Interviewer: Which surface of the target does this binder cover?

Designer: The target is cytochrome b-c1 complex subunit 7 from Oomycota. The binder, a 92-residue minibinder, covers a face of its N-terminal helix, the stretch that follows, and a later helix with its trailing loop. All structures are computed, and each effect comes from comparing predicted interfaces, with nothing measured.

Interviewer: The target sequence is: MVLGQIAKLYQKSVAKQLRQLGLRYDDALVETAEVQRAVHWLNRDQSLARTRRLSRAADLSFKRAYLPEEIQNIQEPFNFYLQDKVAEATELADERNKLTKW

The binder starts as: SRIERLKRLVVSIADRILERVPEDRKPLVRRYRSRIVRIVGEIKDEGDLERVIRKLERLKEEVRDVAPLILLVALDVIVGQILIIILRRNNQ

Backbone model:
Amino acid sequence: MVLGQIAKLYQKSVAKQLRQLGLRYDDALVETAEVQRAVHWLNRDQSLARTRRLSRAADLSFKRAYLPEEIQNIQEPFNFYLQDKVAEATELADERNKLTKW
Amino acid sequence: SRIERLKRLVVSIADRILERVPEDRKPLVRRYRSRIVRIVGEIKDEGDLERVIRKLERLKEEVRDVAPLILLVALDVIVGQILIIILRRNNQ
Repeated sequence: MVLGQIAKLYQKSVAKQLRQLGLRYDDALVETAEVQRAVHWLNRDQSLARTRRLSRAADLSFKRAYLPEEIQNIQEPFNFYLQDKVAEATELADERNKLTKW
Repeated sequence: SRIERLKRLVVSIADRILERVPEDRKPLVRRYRSRIVRIVGEIKDEGDLERVIRKLERLKEEVRDVAPLILLVALDVIVGQILIIILRRNNQ
């Protein structure tokens, strides 16, 4: 098995485990200043849903239990809901740095 | 760098869960988190990556039946990210 195929197997394993716990990849991003701003820009429904996903995952993780299969199947582990906002926050920080550098 | 970003990513999922667990469960999560951080911390350059994957896989097998499930997810995420770094290295 070639290295690229091994990496794809790990990606599939991550996706499966994220579905089992009801998490999205972006729920776990390191909270840099840009990520914190992106999370702050989530609308109310997105923010509440993110909080609920994290709370549910904590409970499942310690019980060593999974969501019911029907619920796993509708999960979106690779819905990268923060990526555009993180990119925008990064771009604004770069513009501010240019304006304040002289 | 990719390695420094990887080190910051390590156990971020576990940290989110740790904020929400009862106090009596936190020492277990901290212990596993510390082991993962130490293993990833052995990466000094791209020559260390394959060895660190092997150590992470051994830890996963050791704790497979007892660790909180989020820590098993974190181990696979970390190994996957290291594999991506190796693939980029080998394509240069």

Each mutant is built on the baseline, the best design so far. With R to P at position 20 and P to T at position 68, would the binder hold on more firmly?

Designer: No, far less firmly, the prediction says. Binder R20 lies against target L54 and hydrogen-bonds to S55, while binder P68 rests on target S61 and F62. The mutant has no reliable placement. Proline may distort the first helix, and threonine may loosen the loop.

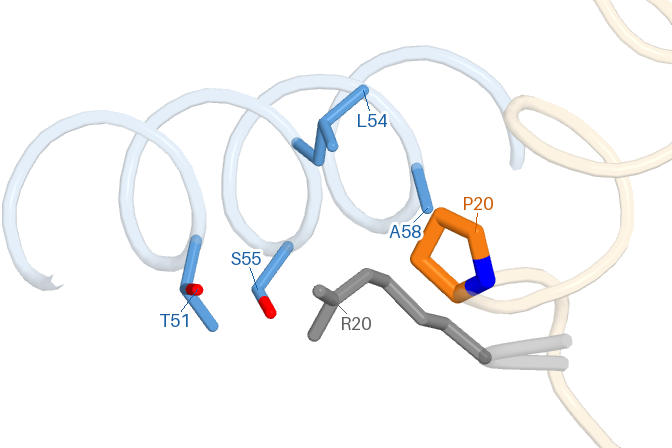
R to P at position 20 near target L54 and S55, with the old side chain gray, the new one orange and target residues blue. Dashes in these pictures mark polar contacts in a single prediction; only those that persist from model to model count as bonds in the text.

Interviewer: Tell me whether P to F at position 68 with L to Y at position 69 affects binding.

Designer: It seems to: predicted binding weakens sharply. Binder L69 nestles among target L21, S61, R64 and Y66, its backbone hydrogen-bonded to S61. Two aromatic rings may overcrowd this corner, though the model settles on no arrangement to inspect.

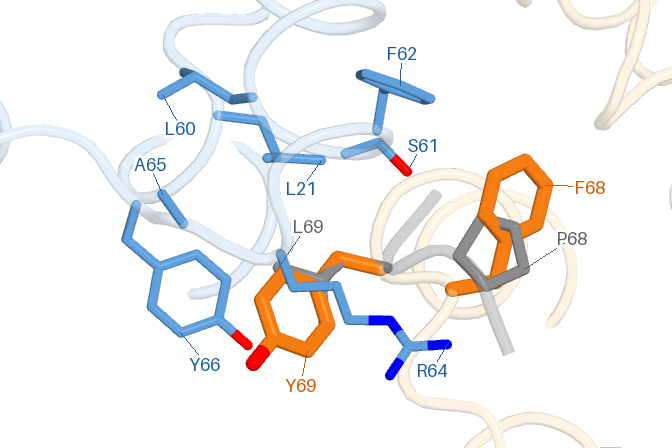
P to F at position 68 and L to Y at position 69, near target S61, F62 and Y66.

Interviewer: Would you keep L to V at position 69 with L to M at position 72?

Designer: Drop it; predicted binding suffers badly, and the docking is again uncertain. Binder L72 only grazes target Q17, so I suspect position 69, where valine has less reach than leucine.

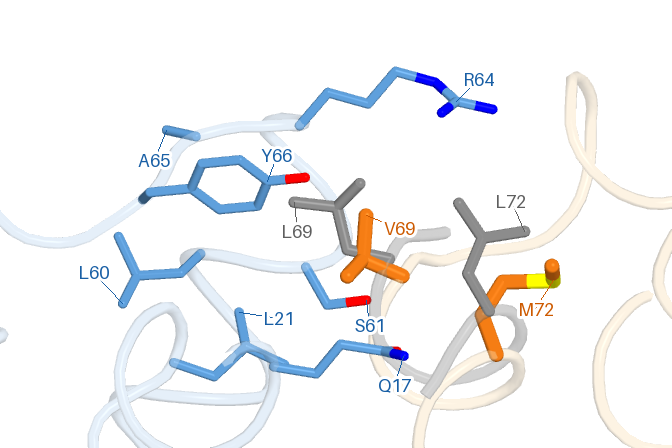
L to V at position 69 and L to M at position 72, near target Q17, L21 and S61.

Interviewer: Would V to T at position 66 and D to N at position 76 give a firmer hold?

Designer: Yes, a firmer one is predicted, and this becomes the baseline. Either residue at binder position 66 just brushes target R64. Binder N76 keeps aspartate's contact with target Y10 and hydrogen bond to Q17, losing the one to S13. A neutral side chain may be easier to bury here, but the contacts show no clear gain.

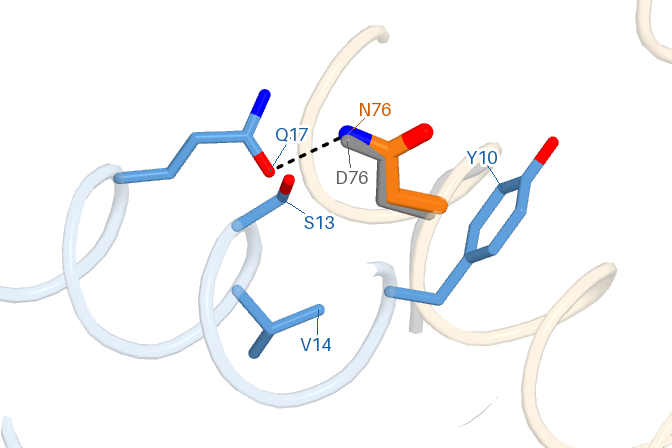
D to N at position 76, beside target Y10, S13 and Q17.

Interviewer: Do D to N at position 15 and V to L at position 73 affect binding?

Designer: They seem to: predicted binding improves, and both carry forward. Binder position 15 makes no lasting contact either way. Binder V73 touches only target Q17, whereas leucine also reaches V14 and L18. Covering that hydrophobic patch is the likelier source of the gain.

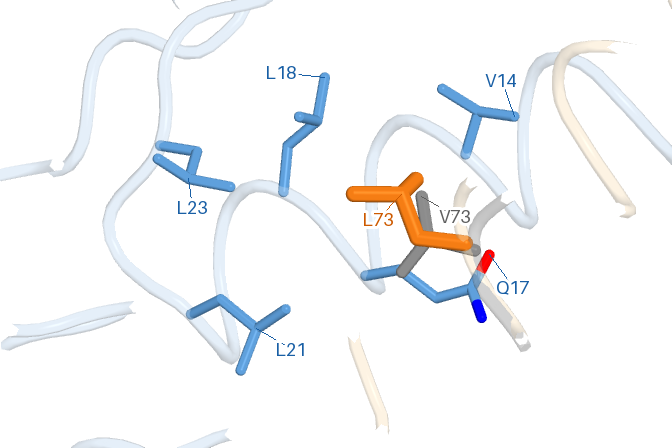
V to L at position 73, facing target V14, Q17 and L18.

Interviewer: Keep or drop L to R at both positions 83 and 87?

Designer: Drop it; modelled binding falls steeply. Binder L83 covers target I6, A7 and Y10, and L87 covers L3 and G4. Neither arginine maintains contact, probably because this greasy surface offers a charge no partner.

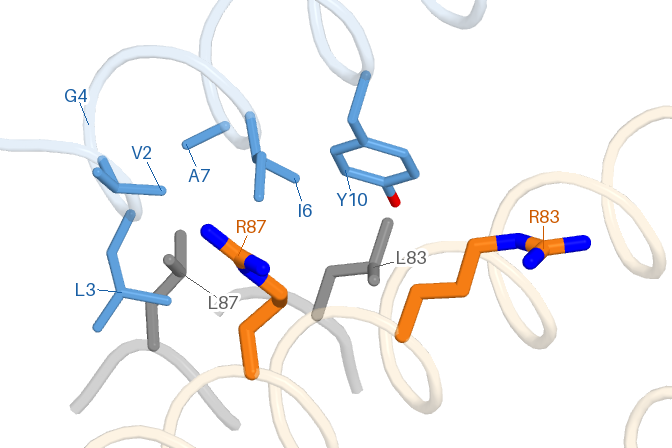
L to R at positions 83 and 87, near target L3, I6 and Y10.

Interviewer: Would the binder grip better with A to L at position 67 and N to P at position 76?

Designer: No, the computed grip is much weaker, with no dependable pose. In the baseline, binder A67 bonds through its backbone to target R64, and N76 bonds to Q17. Proline cannot make that side-chain bond and may kink the fourth helix; leucine could also disturb the loop.

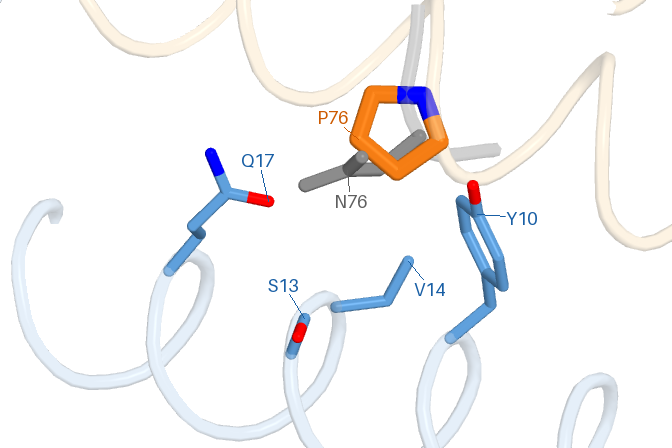
N to P at position 76, laid onto the baseline's pose near target Y10 and Q17.

Interviewer: Tell me whether S to I at position 12 with L to T at position 72 matters.

Designer: Apparently so: predicted binding drops a long way. Binder S12 hydrogen-bonds to the backbone of target L29 and E31; isoleucine, lacking a hydroxyl, merely leans on V30. Nearby, binder L9 loses contact with V30. Position 72 stays marginal, although threonine could weaken its helix.

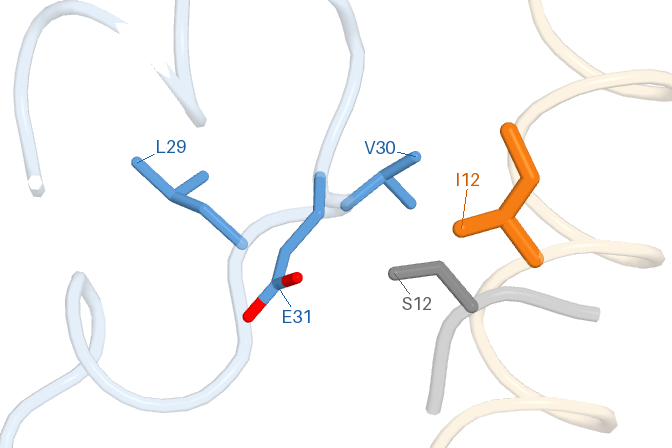
S to I at position 12, beside target L29, V30 and E31.

Interviewer: Would you keep V to A at position 21 with V to I at position 77?

Designer: Keep it as the new baseline; predicted binding improves. Binder A21 still touches target F62, and binder P22 now joins it, perhaps because alanine leaves room. Binder I77 retains target V14 and adds Y25. Either mutation could be responsible.

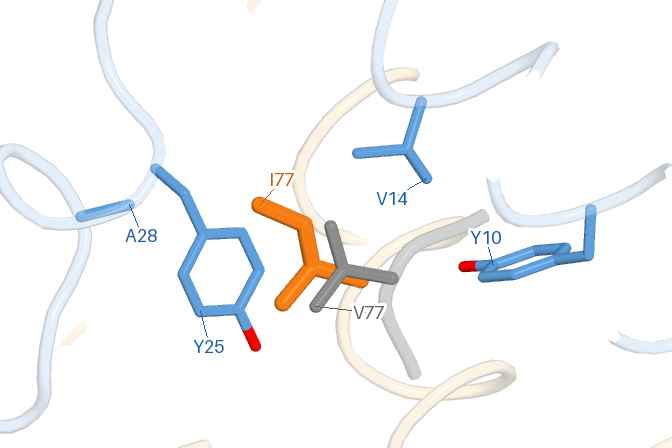
V to I at position 77, near target V14 and Y25.

Interviewer: With A to I at position 21 and P to N at position 68, is the hold firmer?

Designer: No, it is predicted to be far looser. Binder positions 21, 68 and 29 all lose target F62, and binder R64 and D65 lose their backbone bonds to the target's R64. Extra bulk at 21 or a floppier loop at 68 might undo the packing around that ring.

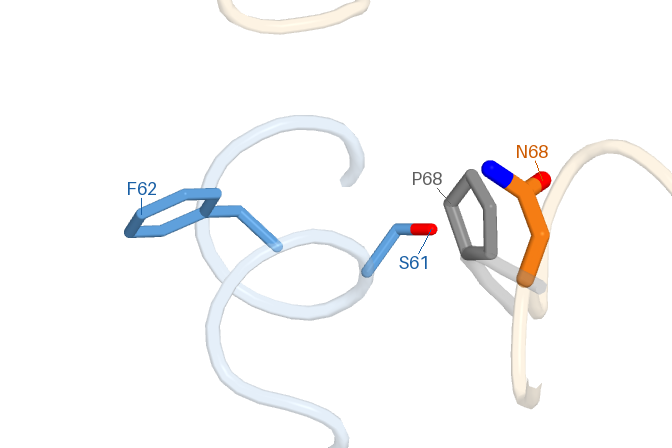
P to N at position 68, beside target S61 and F62.

Interviewer: Does R to I at position 16 with I to V at position 77 change binding?

Designer: It doesn't appear to in the prediction, so the baseline stays. Binder R16 gives up a salt bridge to target E31 and bonds to the backbone of D27 and L29. Isoleucine contacts target L54 and removes a positive charge near R50, which may compensate. Binder V77 touches both V14 and Y25 here, so that reach doesn't require isoleucine.

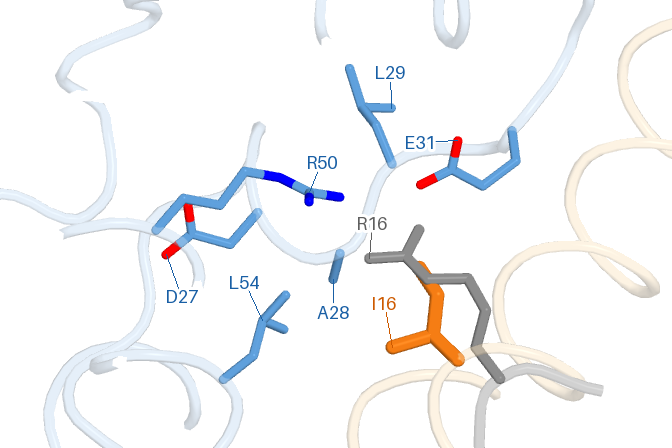
R to I at position 16, near target E31, R50 and L54.

Interviewer: Keep or drop D to M at position 65 with L to Q at position 69?

Designer: Drop it; expected binding is much poorer. Binder M65 loses the backbone bond to target R64. Binder Q69 stays against target S61, R64 and Y66 but lets go of L21. With tyrosine and valine also appearing in poor mutants, this site seems to favor leucine's shape and greasiness, though none is tested alone.

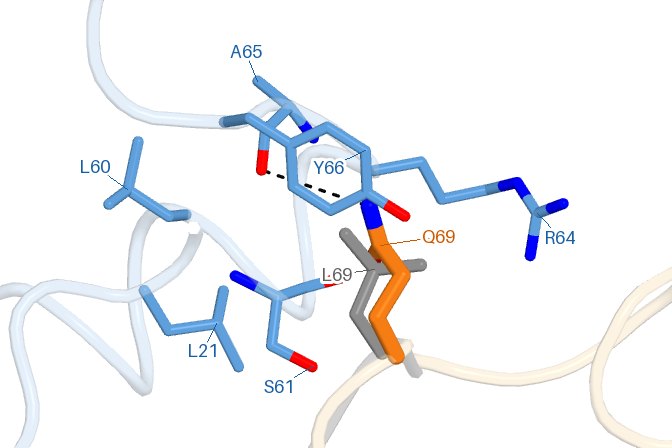
L to Q at position 69, among target L21, S61 and Y66.

Interviewer: Would T to V at position 66 and Q to H at position 81 tighten the hold?

Designer: No, the modelled hold is about as before, and neither is adopted. Histidine preserves glutamine's hydrogen bond to target Y25, and binder position 66 still skims target R64. Restoring that valine at no apparent cost suggests N76 drives the earlier gain.

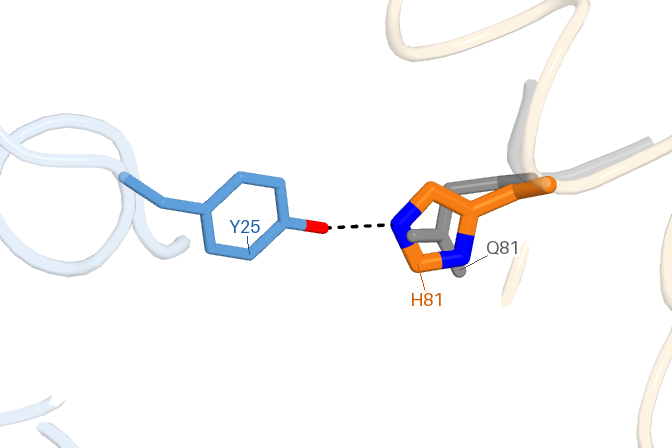
Q to H at position 81, beside target Y25.

Interviewer: Tell me whether I to D at position 70 with N to I at position 76 affects binding.

Designer: It seems to: predicted binding weakens greatly, leaving no trustworthy placement. Binder I70 sits against target S61, where aspartate would probably bury a charge. Isoleucine at 76 also cannot replace asparagine's bond to target Q17.

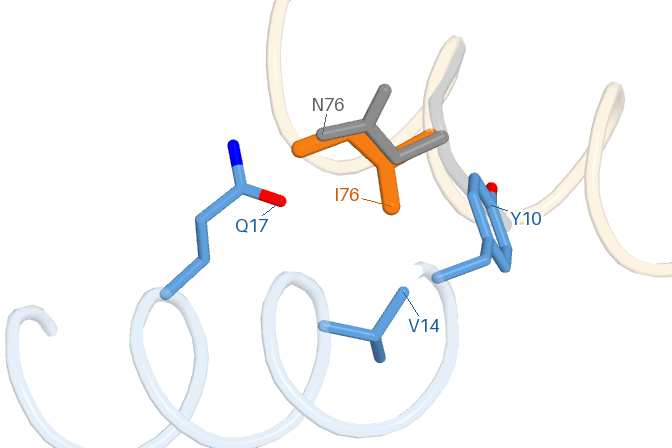
N to I at position 76, laid onto the baseline's pose near target Y10, V14 and Q17.

Interviewer: Would you keep N to V at position 76 with L to E at position 87?

Designer: Drop it; predicted binding suffers. Binder V76 touches target Y10 and V14 but forfeits the side-chain bond to Q17. Binder E87 scarcely meets target L3, which leucine covers. Either loss could explain it.

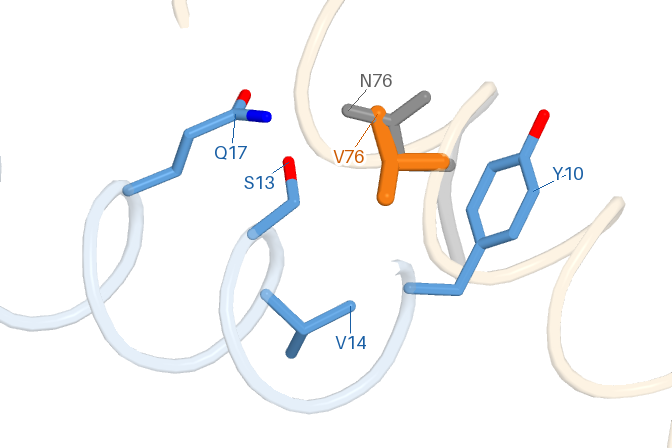
N to V at position 76, near target Y10, V14 and Q17.

Interviewer: Would Q to H at position 81 and L to F at position 87 hold the target more firmly?

Designer: No, about as firmly by prediction, so the baseline stands. Binder H81 again bonds to target Y25, and F87 covers L3 as leucine does. Hydrophobic character seems to matter more than exact shape at 87.

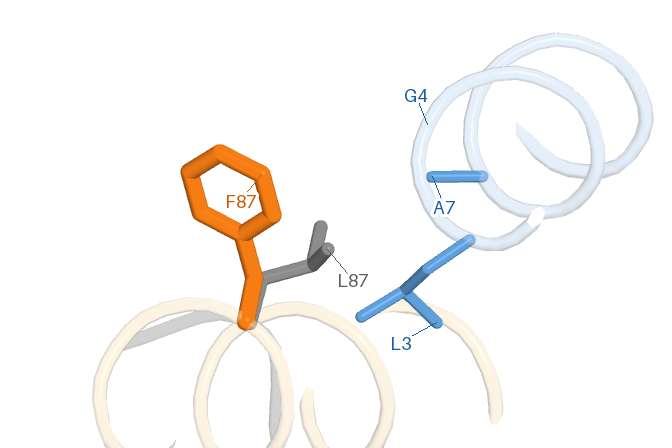
L to F at position 87, near target L3, G4 and A7.

Interviewer: Which design comes out best overall?

Designer: The one with N15, A21, T66, L73, N76 and I77. It has a confidently modelled interface and is predicted to bind far better than the start. Its sequence is: SRIERLKRLVVSIANRILERAPEDRKPLVRRYRSRIVRIVGEIKDEGDLERVIRKLERLKEEVRDTAPLILLLALNIIVGQILIIILRRNNQ

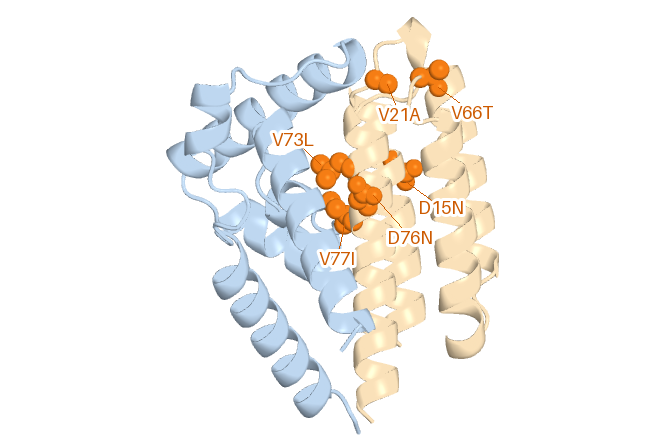
The final complex, with the target pale blue, the binder pale orange and side chains that differ from the start as orange spheres.

Interviewer: What does this target want from a binder?

Designer: With the caution that mutations come in pairs, the predictions favor a hydrophobic stripe on the binder's fourth helix: leucines at 69, 73 and 83, isoleucine at 70, isoleucine or valine at 77, and leucine or phenylalanine at 87. These cover the target from L3 to Y25 and around S61. They also favor binder P68 and a small residue at 21 against target F62, with the loop's backbone bonded to target R64.

Polar side chains fit where they have partners: binder S12 with the target backbone at E31, N76 with Q17, and glutamine or histidine at 81 with Y25. Positions 16 and 66 look tolerant. The predictions argue against charges in the hydrophobic stripe, prolines at helical positions 20 and 76, and replacing P68 or L69.